# Nanobody design against a YolD-like family protein

The target was a YolD-like family protein from Hymenobacteraceae.

Target sequence: MQTYLNTIPIVEKEQIPALHFGKEDVLTDPEARKRRMWDLNRATSLGNVYQGKVEITFQTADGEQRRVDTTVWAVDEKYMTLKAGCSIPVTSIIGIEFF

Starting nanobody, numbered sequentially along the chain: QVQLVETGGGLVQAGGSLRLSCAASGSDLGDYLMGWFRQAPGKEREFVATIFWSDGITYYADSVKGRFTISRDNGKNMVYLQMHSLKPEDTAIYYCAAIPIGPSGSSGNKEYWGQGTQVTVSS

All structures and binding effects described here were computed, not measured.

Trial 1. Binder Pro103, in CDR3, was changed to Val. The proline had only grazed target Asn41. The variant was predicted to bind about as well as the parent, the best design so far, and was not kept. The valine made no lasting contact, so this position probably contributed little.

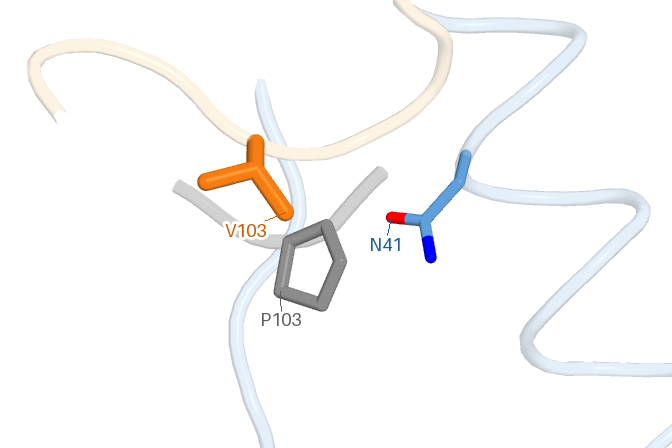
Pro103 to Val near target Asn41, with the old side chain gray, the new one orange and target residues blue. In every panel, a dashed line is a polar contact in that particular model; only those that persist from model to model count as bonds in the text.

Trial 2. Binder Asp31 became Leu, Ile99 became Leu, Ile101 became Pro and Pro103 became Asp. Asp31 and Pro103 had brushed target Trp38 and Asn41, respectively. Ile99 had rested on target Val49, and Ile101 on Trp38, Asn41 and Arg42. The variant was dropped, with much weaker predicted binding. No reliable pose emerged. Proline may have distorted CDR3, but no substitution could be blamed individually.

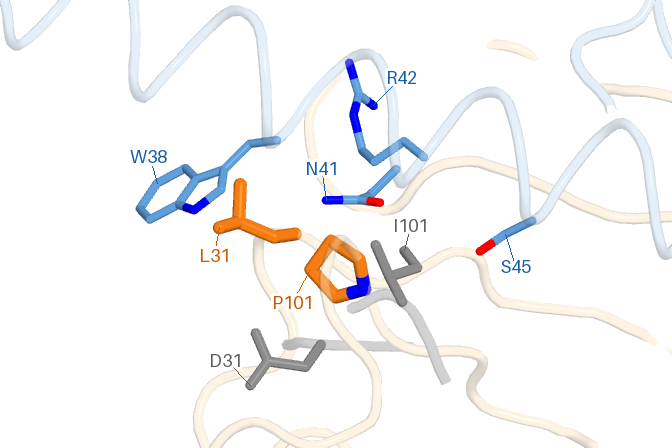
Ile101 to Pro and Asp31 to Leu, with target Trp38, Asn41, Arg42 and Ser45.

Trial 3. Binder Leu33 became Tyr, Thr50 became Ile, Phe52 became Val and Ile57 became Arg. Leu33 had contacted target Ser45 and Val49, and Thr50 had lightly touched Leu46 and Val49. Phe52 had lain against target Arg42 and Phe98, and Ile57 against Phe98. The target was expected to be bound far less well than by the parent. The binding pose was uncertain, perhaps because so much of the hydrophobic interface changed at once.

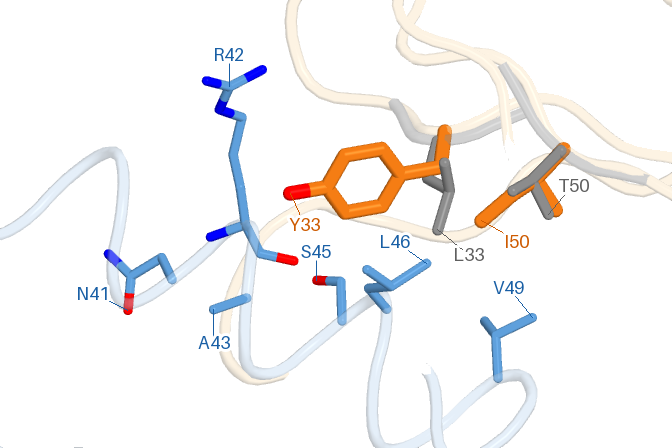
Leu33 to Tyr and Thr50 to Ile, overlaid on the parent's pose, with target Arg42, Ser45, Leu46 and Val49.

Trial 4. Binder Asp55, in CDR2, was changed to Tyr. The aspartate had formed a salt bridge with target Arg42. This was likely a much poorer binder than the parent, and it could not be placed reliably on the target. Tyrosine is neutral and bulky, so both the lost charge and the added size may have mattered.

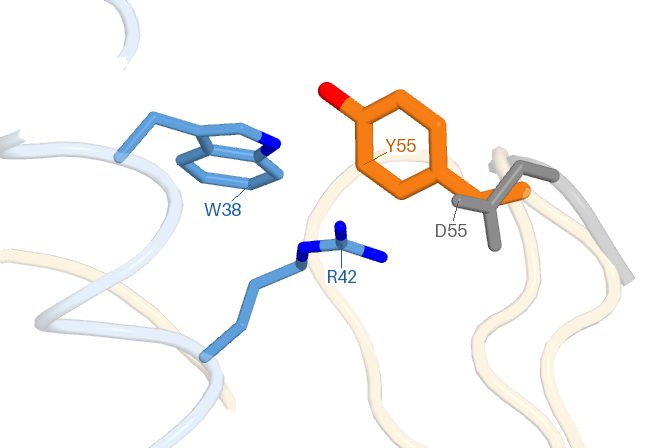
Asp55 to Tyr, overlaid on the parent's pose, with target Trp38 and Arg42.

Trial 5. Binder Phe52, the CDR2 ring against target Arg42 and Phe98, was changed to Tyr. The variant was discarded, as its modelled binding fell sharply. It had no dependable pose. Tyrosine adds only a hydroxyl, which suggested that this site lacked room or a hydrogen-bonding partner for a polar tip.

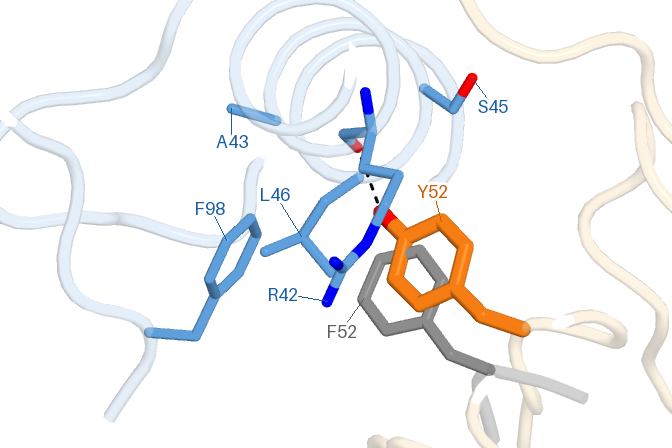
Phe52 to Tyr, with target Arg42, Leu46 and Phe98.

Trial 6. Binder Thr50, in CDR2, was changed to Leu. The threonine had scarcely reached target Leu46 and Val49. The target was predicted to be bound better, and this variant became the parent. Leu50 settled against target Val49 and Tyr50, while binder Phe47 lost its contact with Val49. The longer, nonpolar side chain probably filled space beside these hydrophobic residues that threonine had left open.

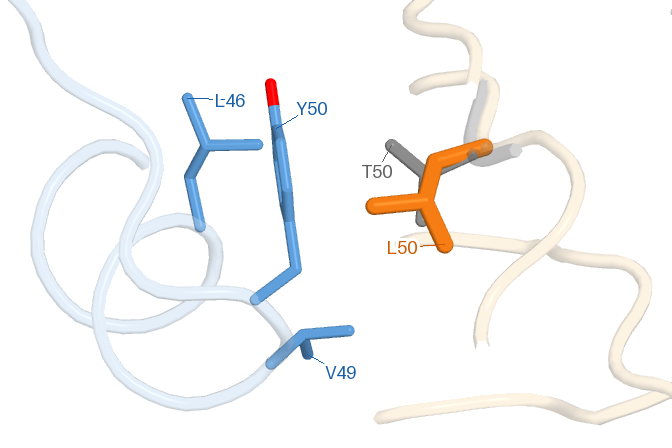
Thr50 to Leu, with target Leu46, Val49 and Tyr50.

Trial 7. Binder Asp55, the salt-bridge partner of target Arg42, was changed to Glu. The result was likely a far poorer binder than the parent. Yet the salt bridge survived, and binder Tyr60 gained a backbone hydrogen bond to target Tyr50, so the contacts did not explain the decline. Together with the tyrosine result, it suggested that the short aspartate mattered for its shape and not simply its charge.

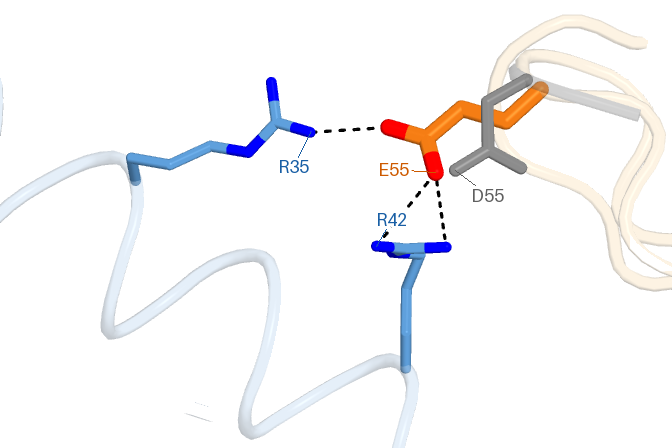
Asp55 to Glu, with target Arg35 and Arg42.

Trial 8. Binder Ile101, in CDR3, was changed to Phe. The isoleucine had sat against target Trp38, Asn41 and Arg42. The variant was kept as the new parent, with stronger predicted binding. Phe101 touched the same residues. Binder Asp31 gained a hydrogen bond to Trp38, while binder Pro100 lost its backbone hydrogen bond to target Ser45. A broad ring probably suited the flat tryptophan and arginine groups better than a branched chain did.

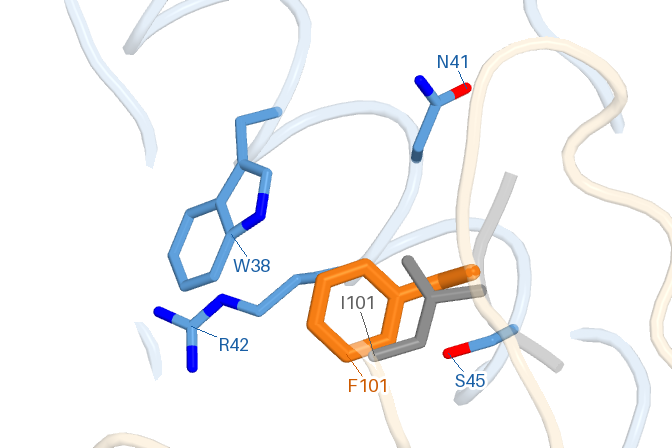
Ile101 to Phe, with target Trp38, Asn41, Arg42 and Ser45.

Trial 9. Binder Tyr59 became Arg, Ile99 became Thr, Phe101 became Tyr and Ser107 became Asn. Tyr59 had contacted target Leu46 and Tyr50, Ile99 had met Val49, and Phe101 had covered Trp38, Asn41 and Arg42. Ser107 had no regular contact. The target was expected to be bound much less well. The pose shifted, with Arg59 hydrogen-bonding to the backbone of target Lys53 and Phe99. Tyr101 no longer met Asn41, and binder Phe37 and Leu50 left Val49. The new polar bonds apparently did not make up for the disturbed hydrophobic fit.

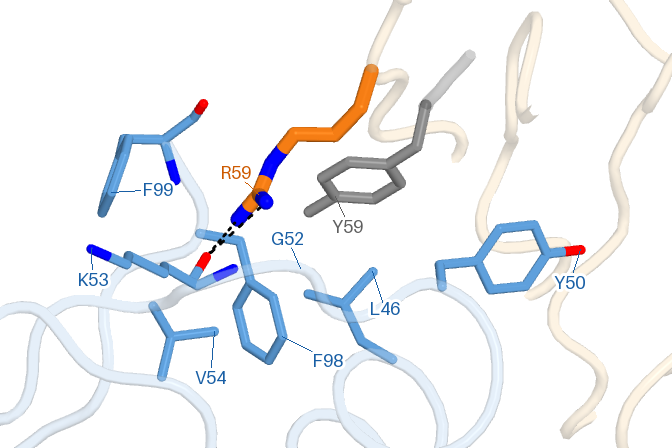
Tyr59 to Arg, with target Leu46, Tyr50, Lys53 and Phe99.

Trial 10. Binder Phe52, which lay against target Arg42 and Phe98, was changed to Asp. This was likely a much weaker binder than the parent. Asp52 formed a salt bridge with Arg42, but the pose moved. Binder Asp31, Leu33 and Leu50 lost their contacts with target Trp38, Ser45 and Val49, respectively. As with tyrosine, a polar group seemed a poor replacement for the plain ring.

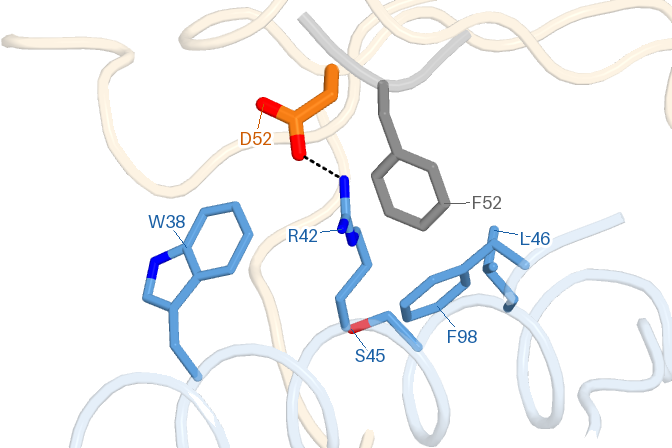
Phe52 to Asp, with target Arg42, Leu46 and Phe98.

Trial 11. Binder Asp31, in CDR1, was changed to Phe. The aspartate had hydrogen-bonded to target Trp38. The variant was set aside, with weaker computed binding. Phe31 leaned against Trp38, but in this parent the ring contact apparently did not repay the lost hydrogen bond.

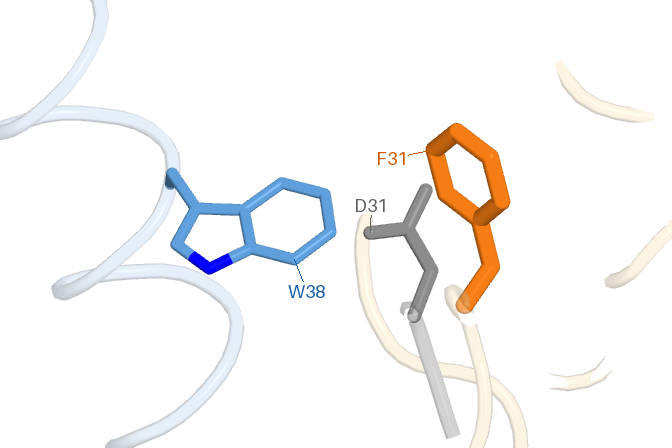
Asp31 to Phe, with target Trp38.

Trial 12. Binder Gly30 became Arg, Ile57 became Phe, Pro103 became Ser and Ser107 became Asn. The first three had made marginal contact with target Trp38, Phe98 and Asn41, respectively, and Ser107 had no stable partner. The target was predicted to be bound far less well. Phe57 engaged Phe98 more fully and backbone hydrogen bonds appeared elsewhere, but binder Leu50 lost target Val49 and Tyr50. That loss may have been the cost, though its source was not isolated.

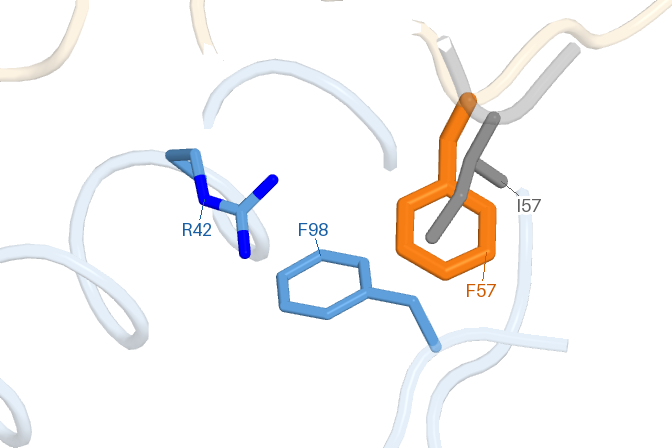
Ile57 to Phe, with target Arg42 and Phe98.

Trial 13. Binder Phe52 became Ser, Ser54 became Lys, Gly105 became Ala and Ser107 became Asn. Phe52 had contacted target Arg42 and Phe98, and Ser54 had touched Trp38. The other two had no persistent contact. The variant was likely a far poorer binder, and no trustworthy pose was found. Losing the Phe52 ring was a plausible cause, given the single substitutions there, though a lysine near target Arg42 could also have been unfavorable.

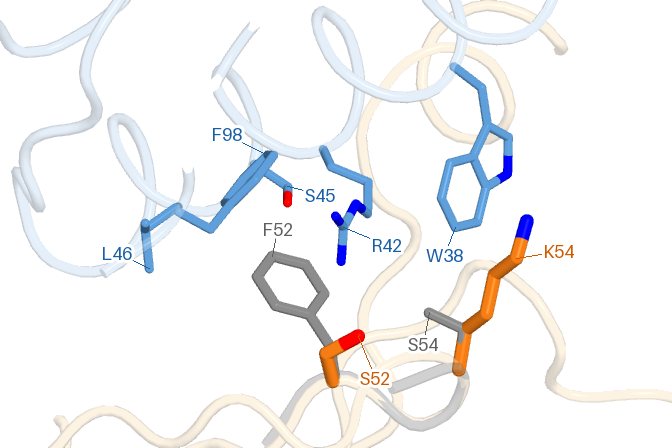
Phe52 to Ser and Ser54 to Lys, overlaid on the parent's pose, with target Trp38, Arg42 and Phe98.

Trial 14. Binder Tyr59, the CDR2 residue resting on target Leu46 and Tyr50, was changed to His. The variant was dropped, its predicted binding much reduced. His59 kept both partners, and some neighbors gained contacts, but binder Phe52, Leu33 and Asp31 lost target Phe98, Ser45 and Trp38, respectively. The smaller, more polar ring probably suited this hydrophobic patch less well.

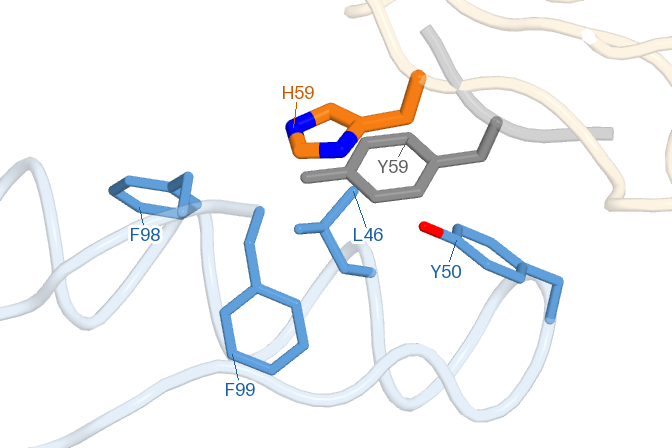
Tyr59 to His, with target Leu46, Tyr50 and Phe98.

Trial 15. Binder Phe101, which covered target Trp38, Asn41 and Arg42, was changed to Asp. The target was expected to be bound worse than by the parent. Asp101 only skimmed Arg42 and Ser45 and formed no salt bridge, while binder Asp31 lost its hydrogen bond to Trp38. This position seemed to need nonpolar surface more than a charge complementary to the arginine.

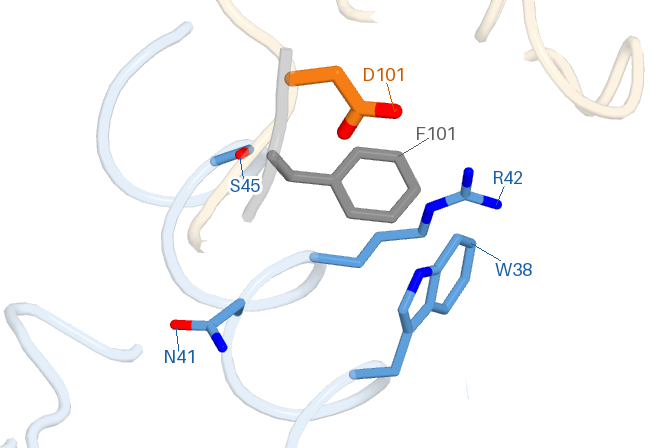
Phe101 to Asp, with target Trp38, Asn41, Arg42 and Ser45.

Trial 16. Binder Asp31 became Phe, Tyr59 became Phe, Gly102 became His and Gly105 became Lys. Asp31 had hydrogen-bonded to target Trp38, and Tyr59 had contacted Leu46 and Tyr50. Gly102 had made a backbone hydrogen bond to target Asn41, while Gly105 had no steady partner. The variant was likely a better binder and became the parent. Phe31 and His102 both met Trp38, Phe59 lay against Leu46 and Phe98, and Lys105 remained free. Binder Leu33 and Phe52 gained Leu46 and Ile57 closed on Phe98, though Ser54 eased away from Trp38. Fuller burial of these target side chains may explain the gain. Asp31 to Phe had been unfavorable alone, so the credit belonged to the combination.

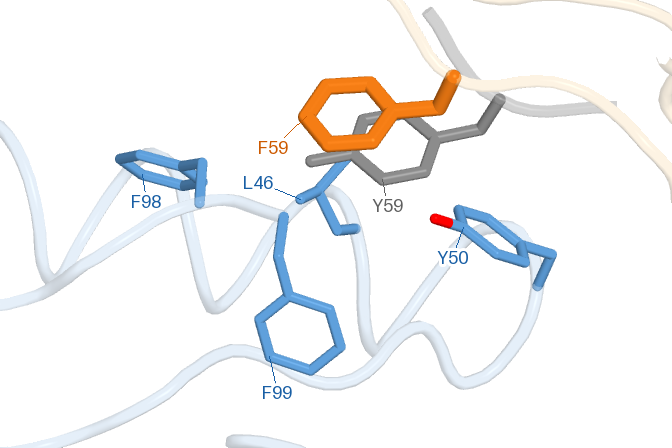
Tyr59 to Phe, with target Leu46, Tyr50 and Phe98.

Trial 17. Binder Phe52 became Ile, Ser54 became Tyr, Pro100 became Leu and Pro103 became Ala. Phe52 had contacted target Arg42, Leu46 and Phe98. Ser54 had grazed Trp38 and Arg42, Pro100 had grazed Ser45, and Pro103 had grazed Asn41. The variant was rejected, with far weaker modelled binding. Its placement on the target was unresolved. Removing Phe52 was again a suspect, but losing two prolines may also have loosened CDR3.

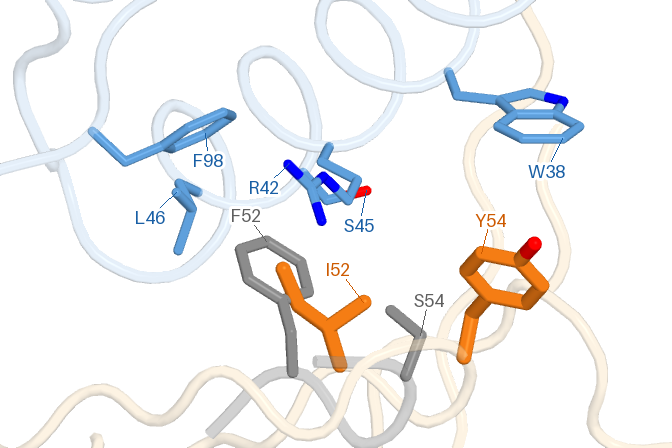
Phe52 to Ile and Ser54 to Tyr, with target Trp38, Arg42, Leu46 and Phe98.

Trial 18. Binder Leu33 became Met, Leu50 became Thr, Phe59 became Tyr and Phe101 became Asp. Leu33 had touched target Ser45 and Leu46, and Leu50 had touched Val49 and Tyr50. Phe59 had contacted target Leu46 and Phe98, and Phe101 had covered Trp38, Asn41 and Arg42. The target was predicted to be bound much less well. In a shifted pose, Met33 reached target Tyr50, Thr50 hydrogen-bonded to it, and Tyr59 bonded to the backbone of target Lys53 and Phe99. Asp101 retained only Arg42. Trading hydrophobic cover for polar contacts probably hurt, consistent with the single substitutions at binder positions 50 and 101.

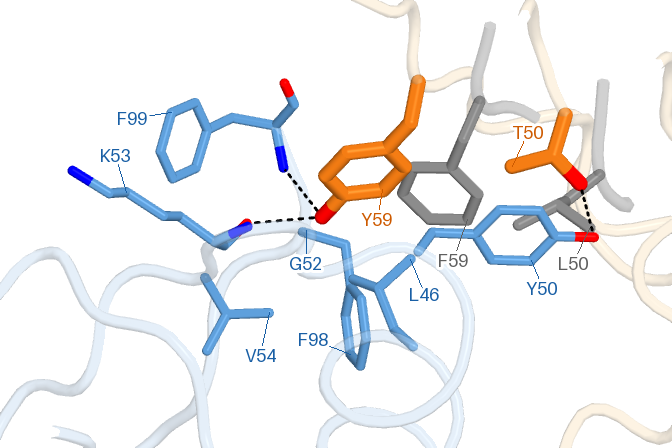
Phe59 to Tyr and Leu50 to Thr, with target Leu46, Tyr50, Lys53, Phe98 and Phe99.

The best design came from trial 16. It carried Asp31 to Phe, Thr50 to Leu, Tyr59 to Phe, Ile101 to Phe, Gly102 to His and Gly105 to Lys. It was predicted to bind far better than the starting nanobody, with a confidently modelled interface.

Final sequence: QVQLVETGGGLVQAGGSLRLSCAASGSDLGFYLMGWFRQAPGKEREFVALIFWSDGITFYADSVKGRFTISRDNGKNMVYLQMHSLKPEDTAIYYCAAIPFHPSKSSGNKEYWGQGTQVTVSS

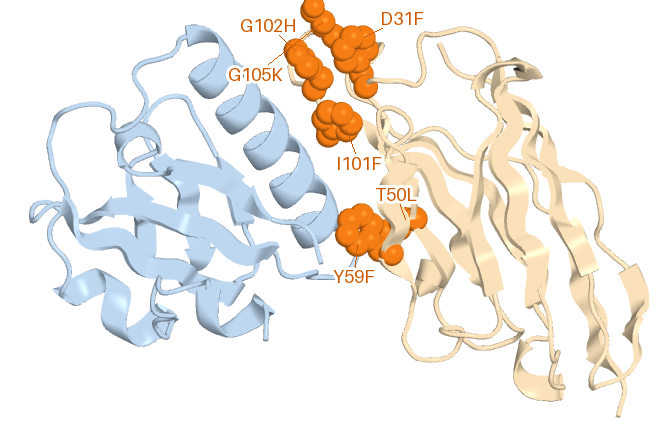
The final complex, with the target pale blue, the binder pale orange and side chains that differ from the start as orange spheres.

The predictions favored a largely nonpolar binder surface over the target's helical face, from Trp38 to Val49, and the loop residues Tyr50 and Phe98. At one end, binder Phe101 covered target Trp38, Asn41 and Arg42, and an aromatic ring there outperformed both isoleucine and aspartate. Binder Phe31 and His102 also flanked Trp38, but were favored only as part of a combination. In the middle, binder Phe52 lay against target Arg42, Leu46 and Phe98, supported by Leu33, Ile57 and Phe59, while Asp55 supplied the salt bridge to Arg42. At the other end, target Val49 and Tyr50 favored leucine over threonine at binder position 50, with Phe37, Phe47 and Ile99 completing the cover.

The predictions argued against replacing binder Phe52 or Asp55, even with their close relatives tyrosine and glutamate, and against histidine at binder position 59. They also disfavored giving up hydrophobic contact for extra salt bridges or hydrogen bonds, a trade that often came with a shifted pose.